A binder for this site must cover a broad, largely helical surface of aliphatic and aromatic side chains bordered by charged groups. The chemical problem is to shield the nonpolar patches from water without leaving a polar group stranded among them. The target was a GST C-terminal domain-containing protein from Paracoccaceae, and the binder was a three-helix minibinder of 64 residues.

Target sequence: MDARINFVLTELEAPLWMAARHSFVLPEDRRHPEIKPWLKDDFRDAGQRFTRLLDGAQFLAGDTFTIADIVAGHTIGWSIVAKFDPSDELKAYLRNLSDRPAWQRARAD

Starting binder: SERGRKAALRVLRRIIETAKDPKRKKKIEERAKRAVKALLEHLNPDDVWEKFAKVFNEWYKQFA

Predicted structure:
Amino acid sequence: MDARINFVLTELEAPLWMAARHSFVLPEDRRHPEIKPWLKDDFRDAGQRFTRLLDGAQFLAGDTFTIADIVAGHTIGWSIVAKFDPSDELKAYLRNLSDRPAWQRARAD
Amino acid sequence: SERGRKAALRVLRRIIETAKDPKRKKKIEERAKRAVKALLEHLNPDDVWEKFAKVFNEWYKQFA
């Protein structure tokens, strides 16, 4: 489990963070938005590795929803809003989390 | 786990640091305080998920 969280915070998140830096975080004169296609390739590769690490489990800890899934779910949700077009496997993992009543209550606000 | 909680706190810090609009940043900070409280009080993961999801949804609006 610890290795799976570390992977999310590093390899899966890194392309998204770099894209955000060059989209709105850095001062406008320091942005290089032209790198985004490369970052999308990196995210796709990391997403395939995440799917293999998950190994068909419903959650990162196996059959139990934990804080680790909150972190991973956020990372995948971020990829969607950033238009990184995550795989169907990543979307299915996220849908499993967003189908929980807690997510629906958060949206009702 | 402790490592999961540290990861979640790191995520919140980055979200706060990258909120550009002052009104959005203030709303994110308010929601983040509740999310941190839920996390540190060891509430069940669904209660934590609800608080974090409110932070995430507000932050995602920057990608419009």

All structures and effects on binding were computed predictions, and none was measured. Each trial made replacements in the reference, the best design up to that point.

At the start, the binder's third helix supplied most of the interface, running from target F65 past W103 and H74 to W78 and F24. Its first helix lay along target L9, E13 and W17.

## Trial 1: L39F/P45Q

L39F/P45Q was predicted to impair binding. Binder position 39, in the second helix, still met target I67, and position 45, at the start of the third, still met target F65 and T66. Nearby, binder V48 and D46 lost packing, while A8 and F52 gained it. A bulky ring or a polar amide may have fitted this mostly nonpolar patch poorly, but the effects were not separable.

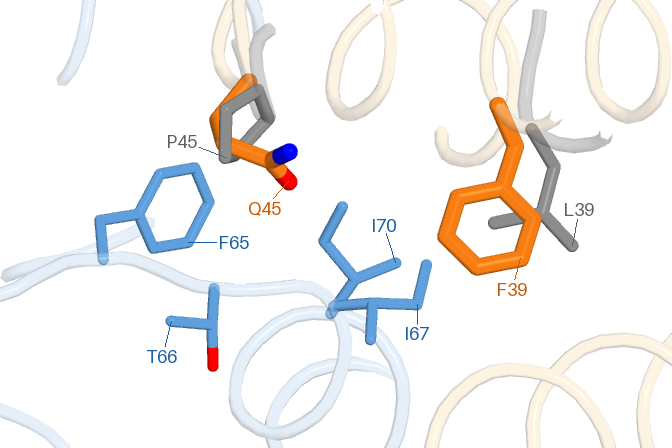
P45Q and L39F near target F65, T66, I67 and I70, with old side chains in gray, new ones in orange and target residues in blue. These views use one predicted model apiece and draw its polar contacts as dashes; the discussion ignores those that don't recur across predictions.

## Trial 2: R3K/E50Q

The R3K/E50Q variant was predicted to bind about as well as the reference. In the first helix, binder K3 touched target D2 without arginine's salt bridge. In the third, Q50 kept its packing and exchanged a salt bridge to target R105 for a hydrogen bond. Neither ion pair seemed essential, perhaps because water competes well for exposed charges.

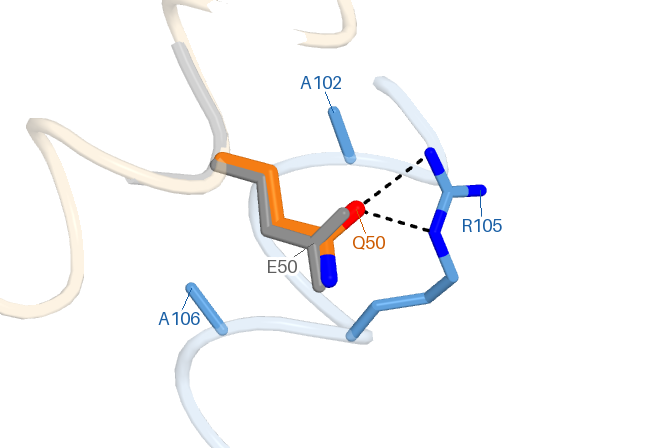
E50Q beside target A102, R105 and A106.

## Trial 3: K54R/F56V

Modelling suggested that K54R/F56V did not affect recognition of the target. Binder R54 preserved the salt bridge to target D109. The smaller V56 lost target I70 but kept H74, which binder F52 now also touched. This neighbouring ring may have compensated for the one removed.

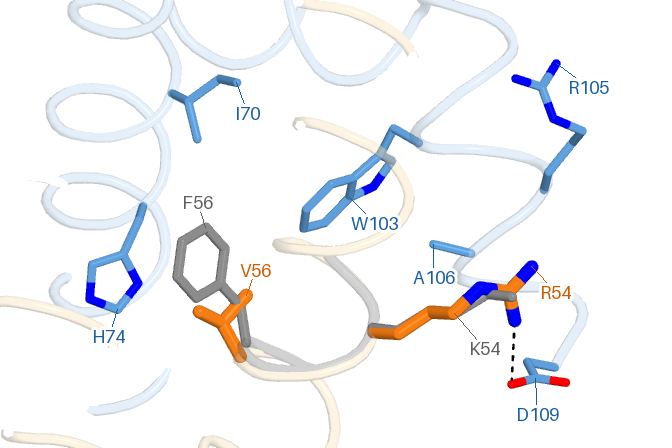
K54R and F56V with target I70, H74, W103, A106 and D109.

## Trial 4: A53M/F63M

When A53M/F63M was set against the reference, its computed binding was indistinguishable. Binder M53 lay against target W103, as alanine had. Near the binder's C-terminus, M63 retained the contacts with target F24, W78, V81 and A82. A flexible, nonpolar chain could apparently stand in for the ring here.

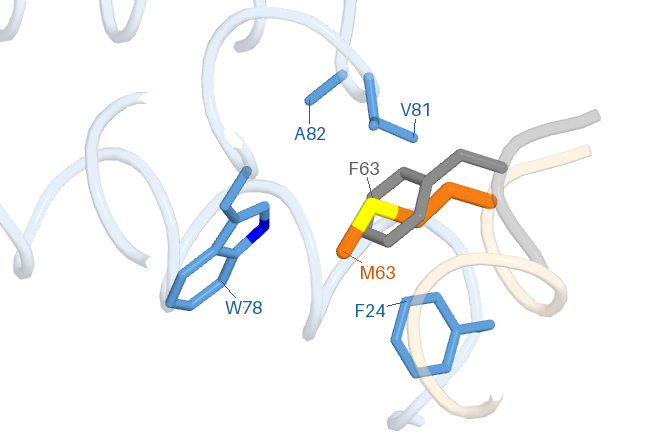
F63M among target F24, W78, V81 and A82.

## Trial 5: W59Y/F63M

The expectation was that W59Y/F63M weakened binding. Binder W59 had rested on target H74 and W78, whereas tyrosine left both and only grazed target F24. M63 now reached just W78 and V81 on the target. Since F63M had been tolerated in trial 4, loss of the broad indole ring was the likelier cause, possibly loosening position 63 as well.

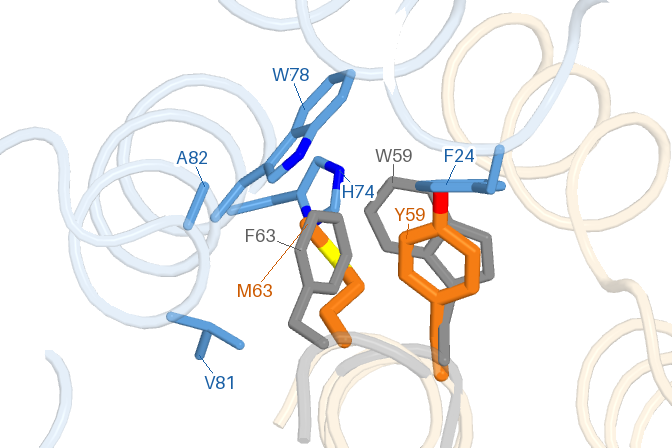
W59Y and F63M near target F24, H74, W78, V81 and A82.

## Trial 6: R10M/N57Y

R10M/N57Y was predicted to reduce affinity. Binder R10 had only brushed target L9 and E13, and methionine made no lasting contact. Binder Y57 added hydrogen bonds to target W103 and R107 and packed against both, while binder W49 lost its packing on target L97. The contacts did not clearly explain the result, but the extra hydrogen bonds brought no net gain.

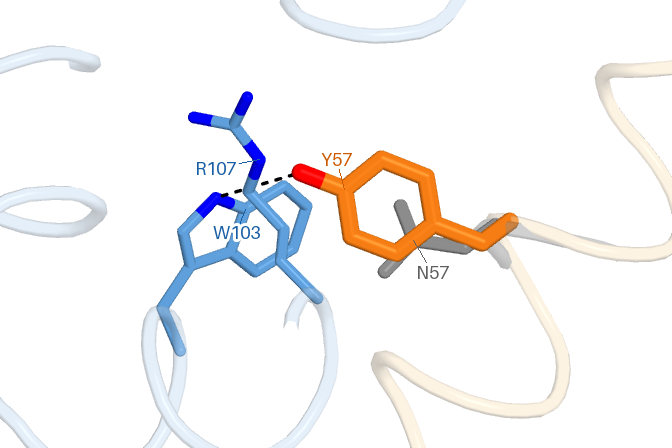
N57Y beside target W103 and R107.

## Trial 7: R31H/N57V

The R31H/N57V variant was expected to bind about as well as the reference. Histidine removed the salt bridge between the binder's second helix and target D109. Binder V57 lay against target W103, as asparagine had. Neither that ion pair nor the amide appeared necessary.

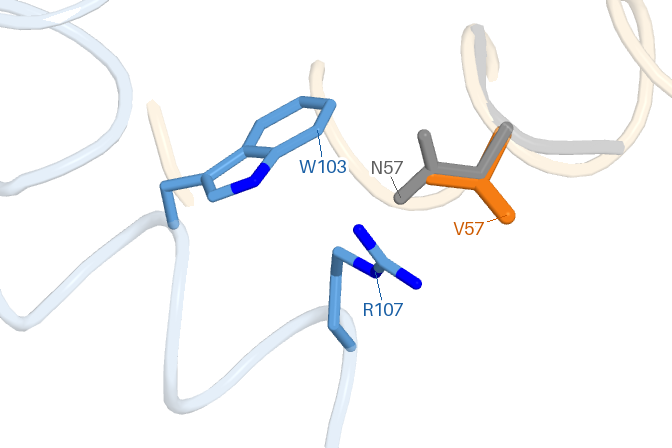
N57V beside target W103 and R107.

## Trial 8: D46K/F56H

Modelling suggested that D46K/F56H hindered recognition of the target. Binder D46 had touched target F65 and formed a salt bridge with target R100. Lysine lost both interactions and brought two positive charges together. Binder H56 hydrogen-bonded to target H74 and reached W103, but left I70. Because V56 had also left I70 without apparent cost, charge repulsion or histidine's polarity offered a better explanation.

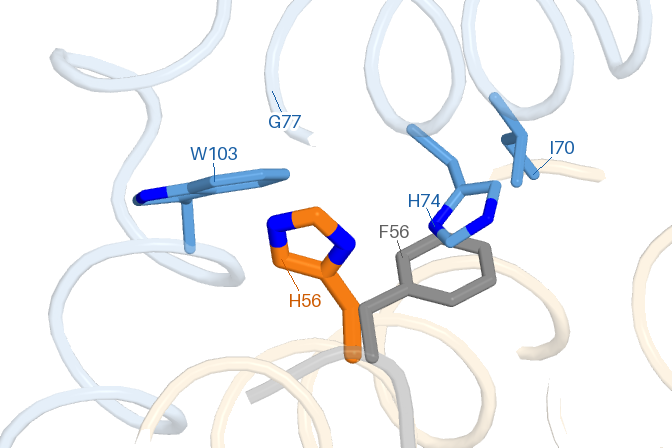
F56H among target I70, H74, G77 and W103.

## Trial 9: R5N/L39N

Compared with the reference, R5N/L39N showed no difference in predicted binding. Binder position 5, in the first helix, remained at the fringe of target I67. Binder N39 largely gave up leucine's packing on that residue, but binder A8 and F52 came into contact with it. Coverage of this isoleucine could apparently be shared among several side chains.

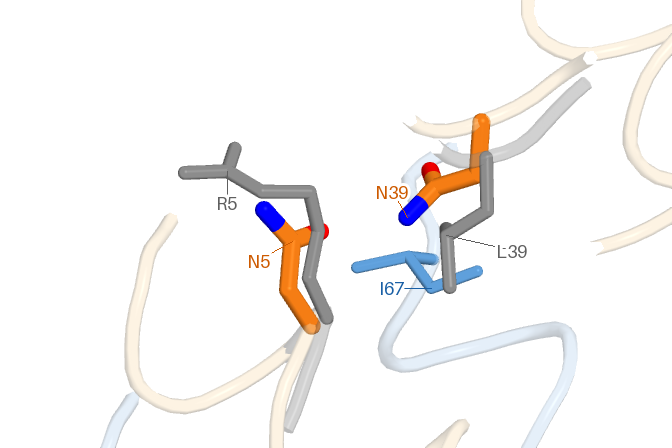
L39N and R5N near target I67.

## Trial 10: E50Q/W59N

The E50Q/W59N pair was expected to weaken binding. Binder Q50 again hydrogen-bonded to target R105, as in the neutral trial 2. The small, polar N59 lost target H74 and W78, and neighbouring binder Y60 lost its packing on H74 and a hydrogen bond to it. Together with trial 5, this implied that W59 both covered the target and supported adjacent contacts.

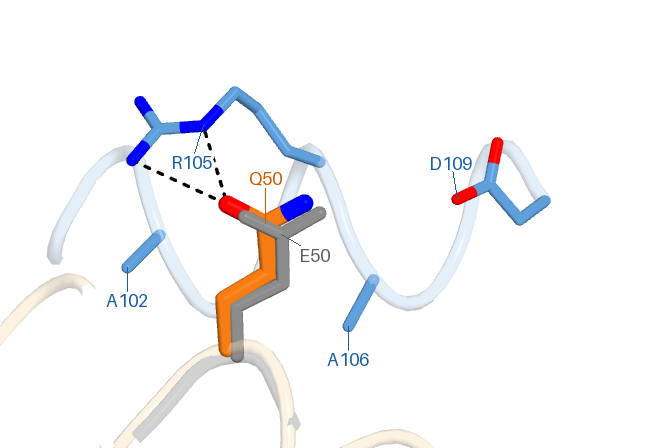
E50Q near target A102, R105, A106 and D109.

## Trial 11: P45V/K51L

P45V/K51L was predicted to improve binding, and the variant became the reference. Binder V45 met target F65 and T66, as proline had, while neither lysine nor leucine at binder position 51 made steady contact. Binder R3 lost its salt bridge, and K20 let go of target F24. The contacts therefore did not explain the gain. Valine may have fitted more closely, or leucine may have stabilized the binder itself.

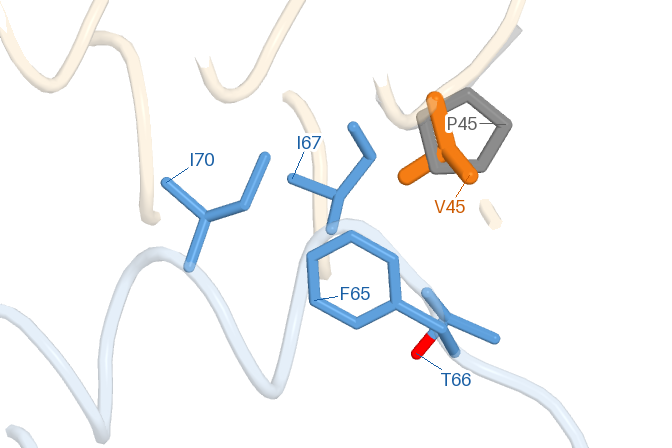
P45V beside target F65, T66, I67 and I70.

## Trial 12: F52Y/F63S

The F52Y/F63S variant was predicted to bind worse than the new reference. Binder Y52 stayed on target I70, but S63 kept only target V81, abandoning F24, W78 and A82. Binder Y60 also lost its hydrogen bonds to target H74. Serine was plausibly too small and polar for this patch, although the added hydroxyl at position 52 could have contributed.

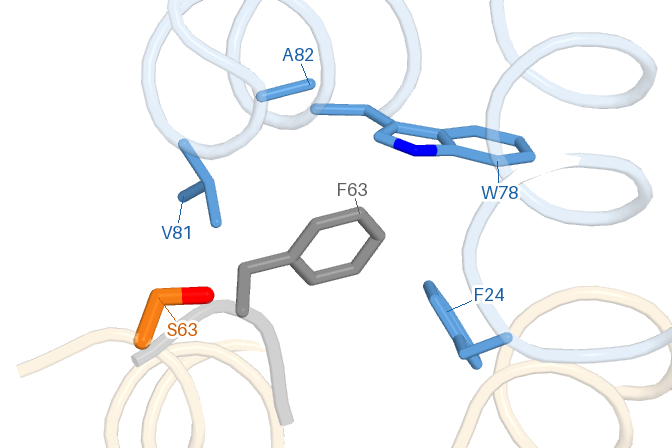
F63S among target F24, W78, V81 and A82.

## Trial 13: R3L/K20H

Modelling suggested that R3L/K20H left recognition unchanged. Binder L3 added contact with target I5 to that with D2. In the loop after the binder's first helix, H20 lay against target F24, whereas lysine had touched V25. These peripheral positions seemed tolerant of different chemistry.

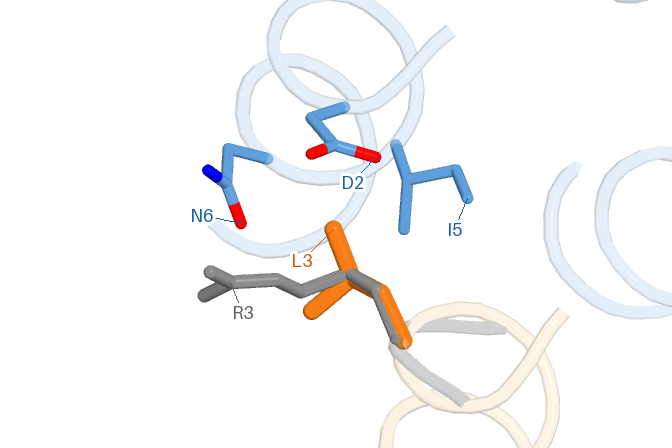
R3L near target D2, I5 and N6.

## Trial 14: T18S/W49Y

When T18S/W49Y was set against the reference, its computed binding was superior, and both replacements were carried forward. Binder S18, late in the first helix, kept target W17 but lost V25. Binder Y49 preserved tryptophan's packing on target F65, I70, L97, R100, A102 and W103, along with a hydrogen bond to the L97 backbone. Binder D46 gained target A102, and Q62 gained target F24. The smaller ring may have let the helix settle more closely, but neither replacement was tested alone.

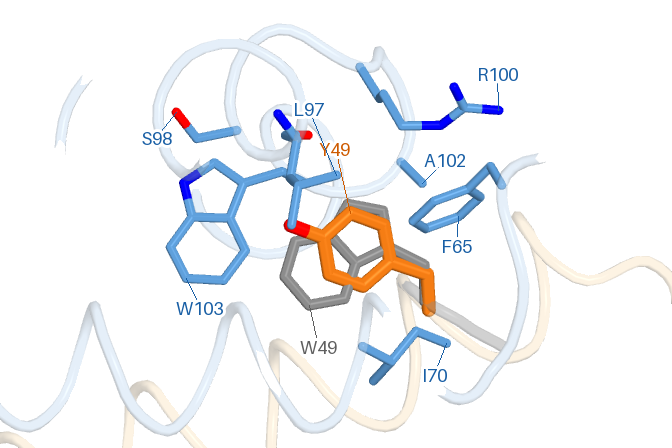
W49Y among target F65, I70, L97, R100, A102 and W103.

## Trial 15: R10F/F63Y

R10F/F63Y was expected to leave binding unchanged. Binder F10 packed against target L9. Binder Y63 kept all of phenylalanine's partners and added a hydrogen bond to target W78. A new hydrogen bond must repay the cost of removing its partners from water, which may be why no benefit emerged.

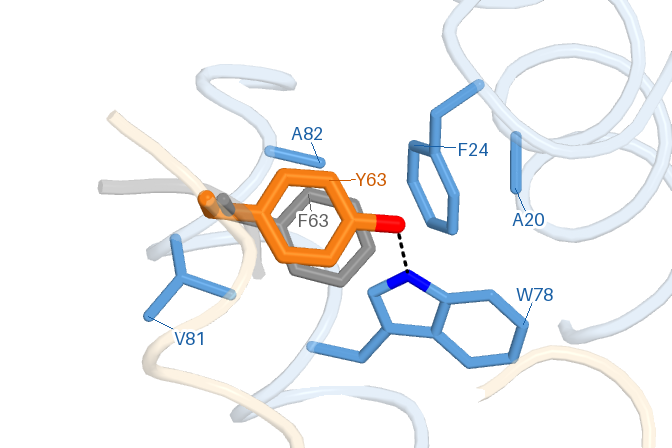
F63Y among target F24, W78, V81 and A82.

## Trial 16: A53L/N57F

A53L/N57F made no difference to predicted binding. Both binder side chains stayed on target W103 and reached A106, and F57 also met target R107. Farther along the helix, binder D46 and V48 lost packing, perhaps offsetting the gain. The tolerance of phenylalanine suggested that ring size alone had not caused the decline in trial 6.

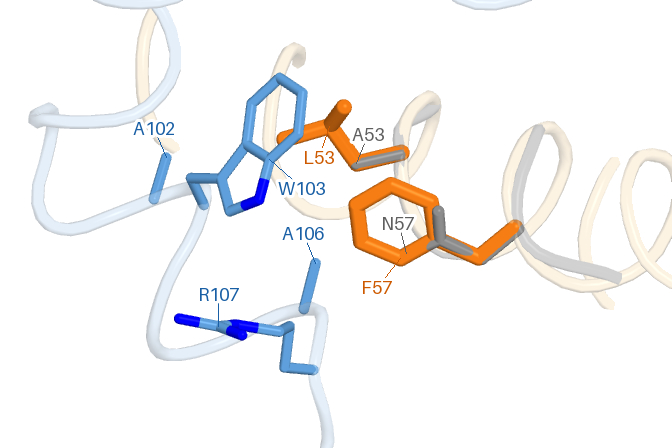
A53L and N57F near target A102, W103, A106 and R107.

## The resulting design

The best design was the trial 14 variant, which carried T18S/P45V/W49Y/K51L. It was predicted to bind better than the starting design, with a confidently modelled interface.

Final binder: SERGRKAALRVLRRIIESAKDPKRKKKIEERAKRAVKALLEHLNVDDVYELFAKVFNEWYKQFA

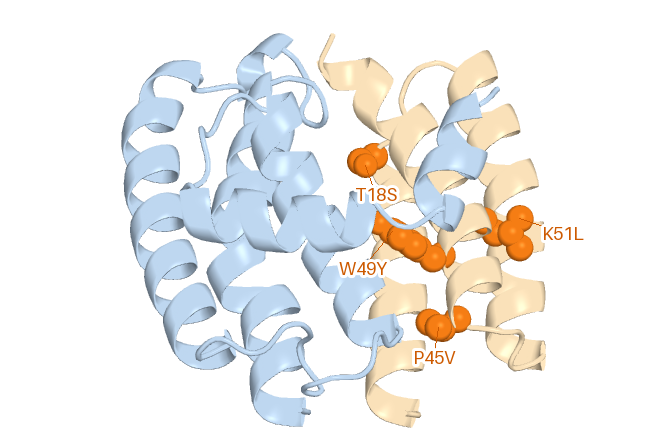
The final complex, with the target in pale blue, the binder in pale orange and side chains that differ from the start as orange spheres.

## What the target asks of a binder

The predictions favored a helix with large hydrophobic side chains near both ends. At one end, binder position 49 placed an aromatic ring among target F65, I70, L97 and W103 and hydrogen-bonded to the backbone. The best design had tyrosine there, with valine at 45 and leucine at 51, although each came with a second replacement. At the other end, target H74 and W78 appeared to need tryptophan at binder position 59 and a sizeable, mostly nonpolar residue at 63, preferably phenylalanine or tyrosine. Binder Y60, never replaced, supplied packing and hydrogen bonds between them.

Binder positions 53 and 57 accepted several nonpolar side chains, 56 accepted valine, and most salt bridges tested seemed dispensable. The predictions argued against shrinking W59, putting a small polar residue at 63 and, less certainly, placing a positive charge at 46 opposite target R100. They favored preserving the fit of the main hydrophobic side chains over simply adding contacts or hydrogen bonds.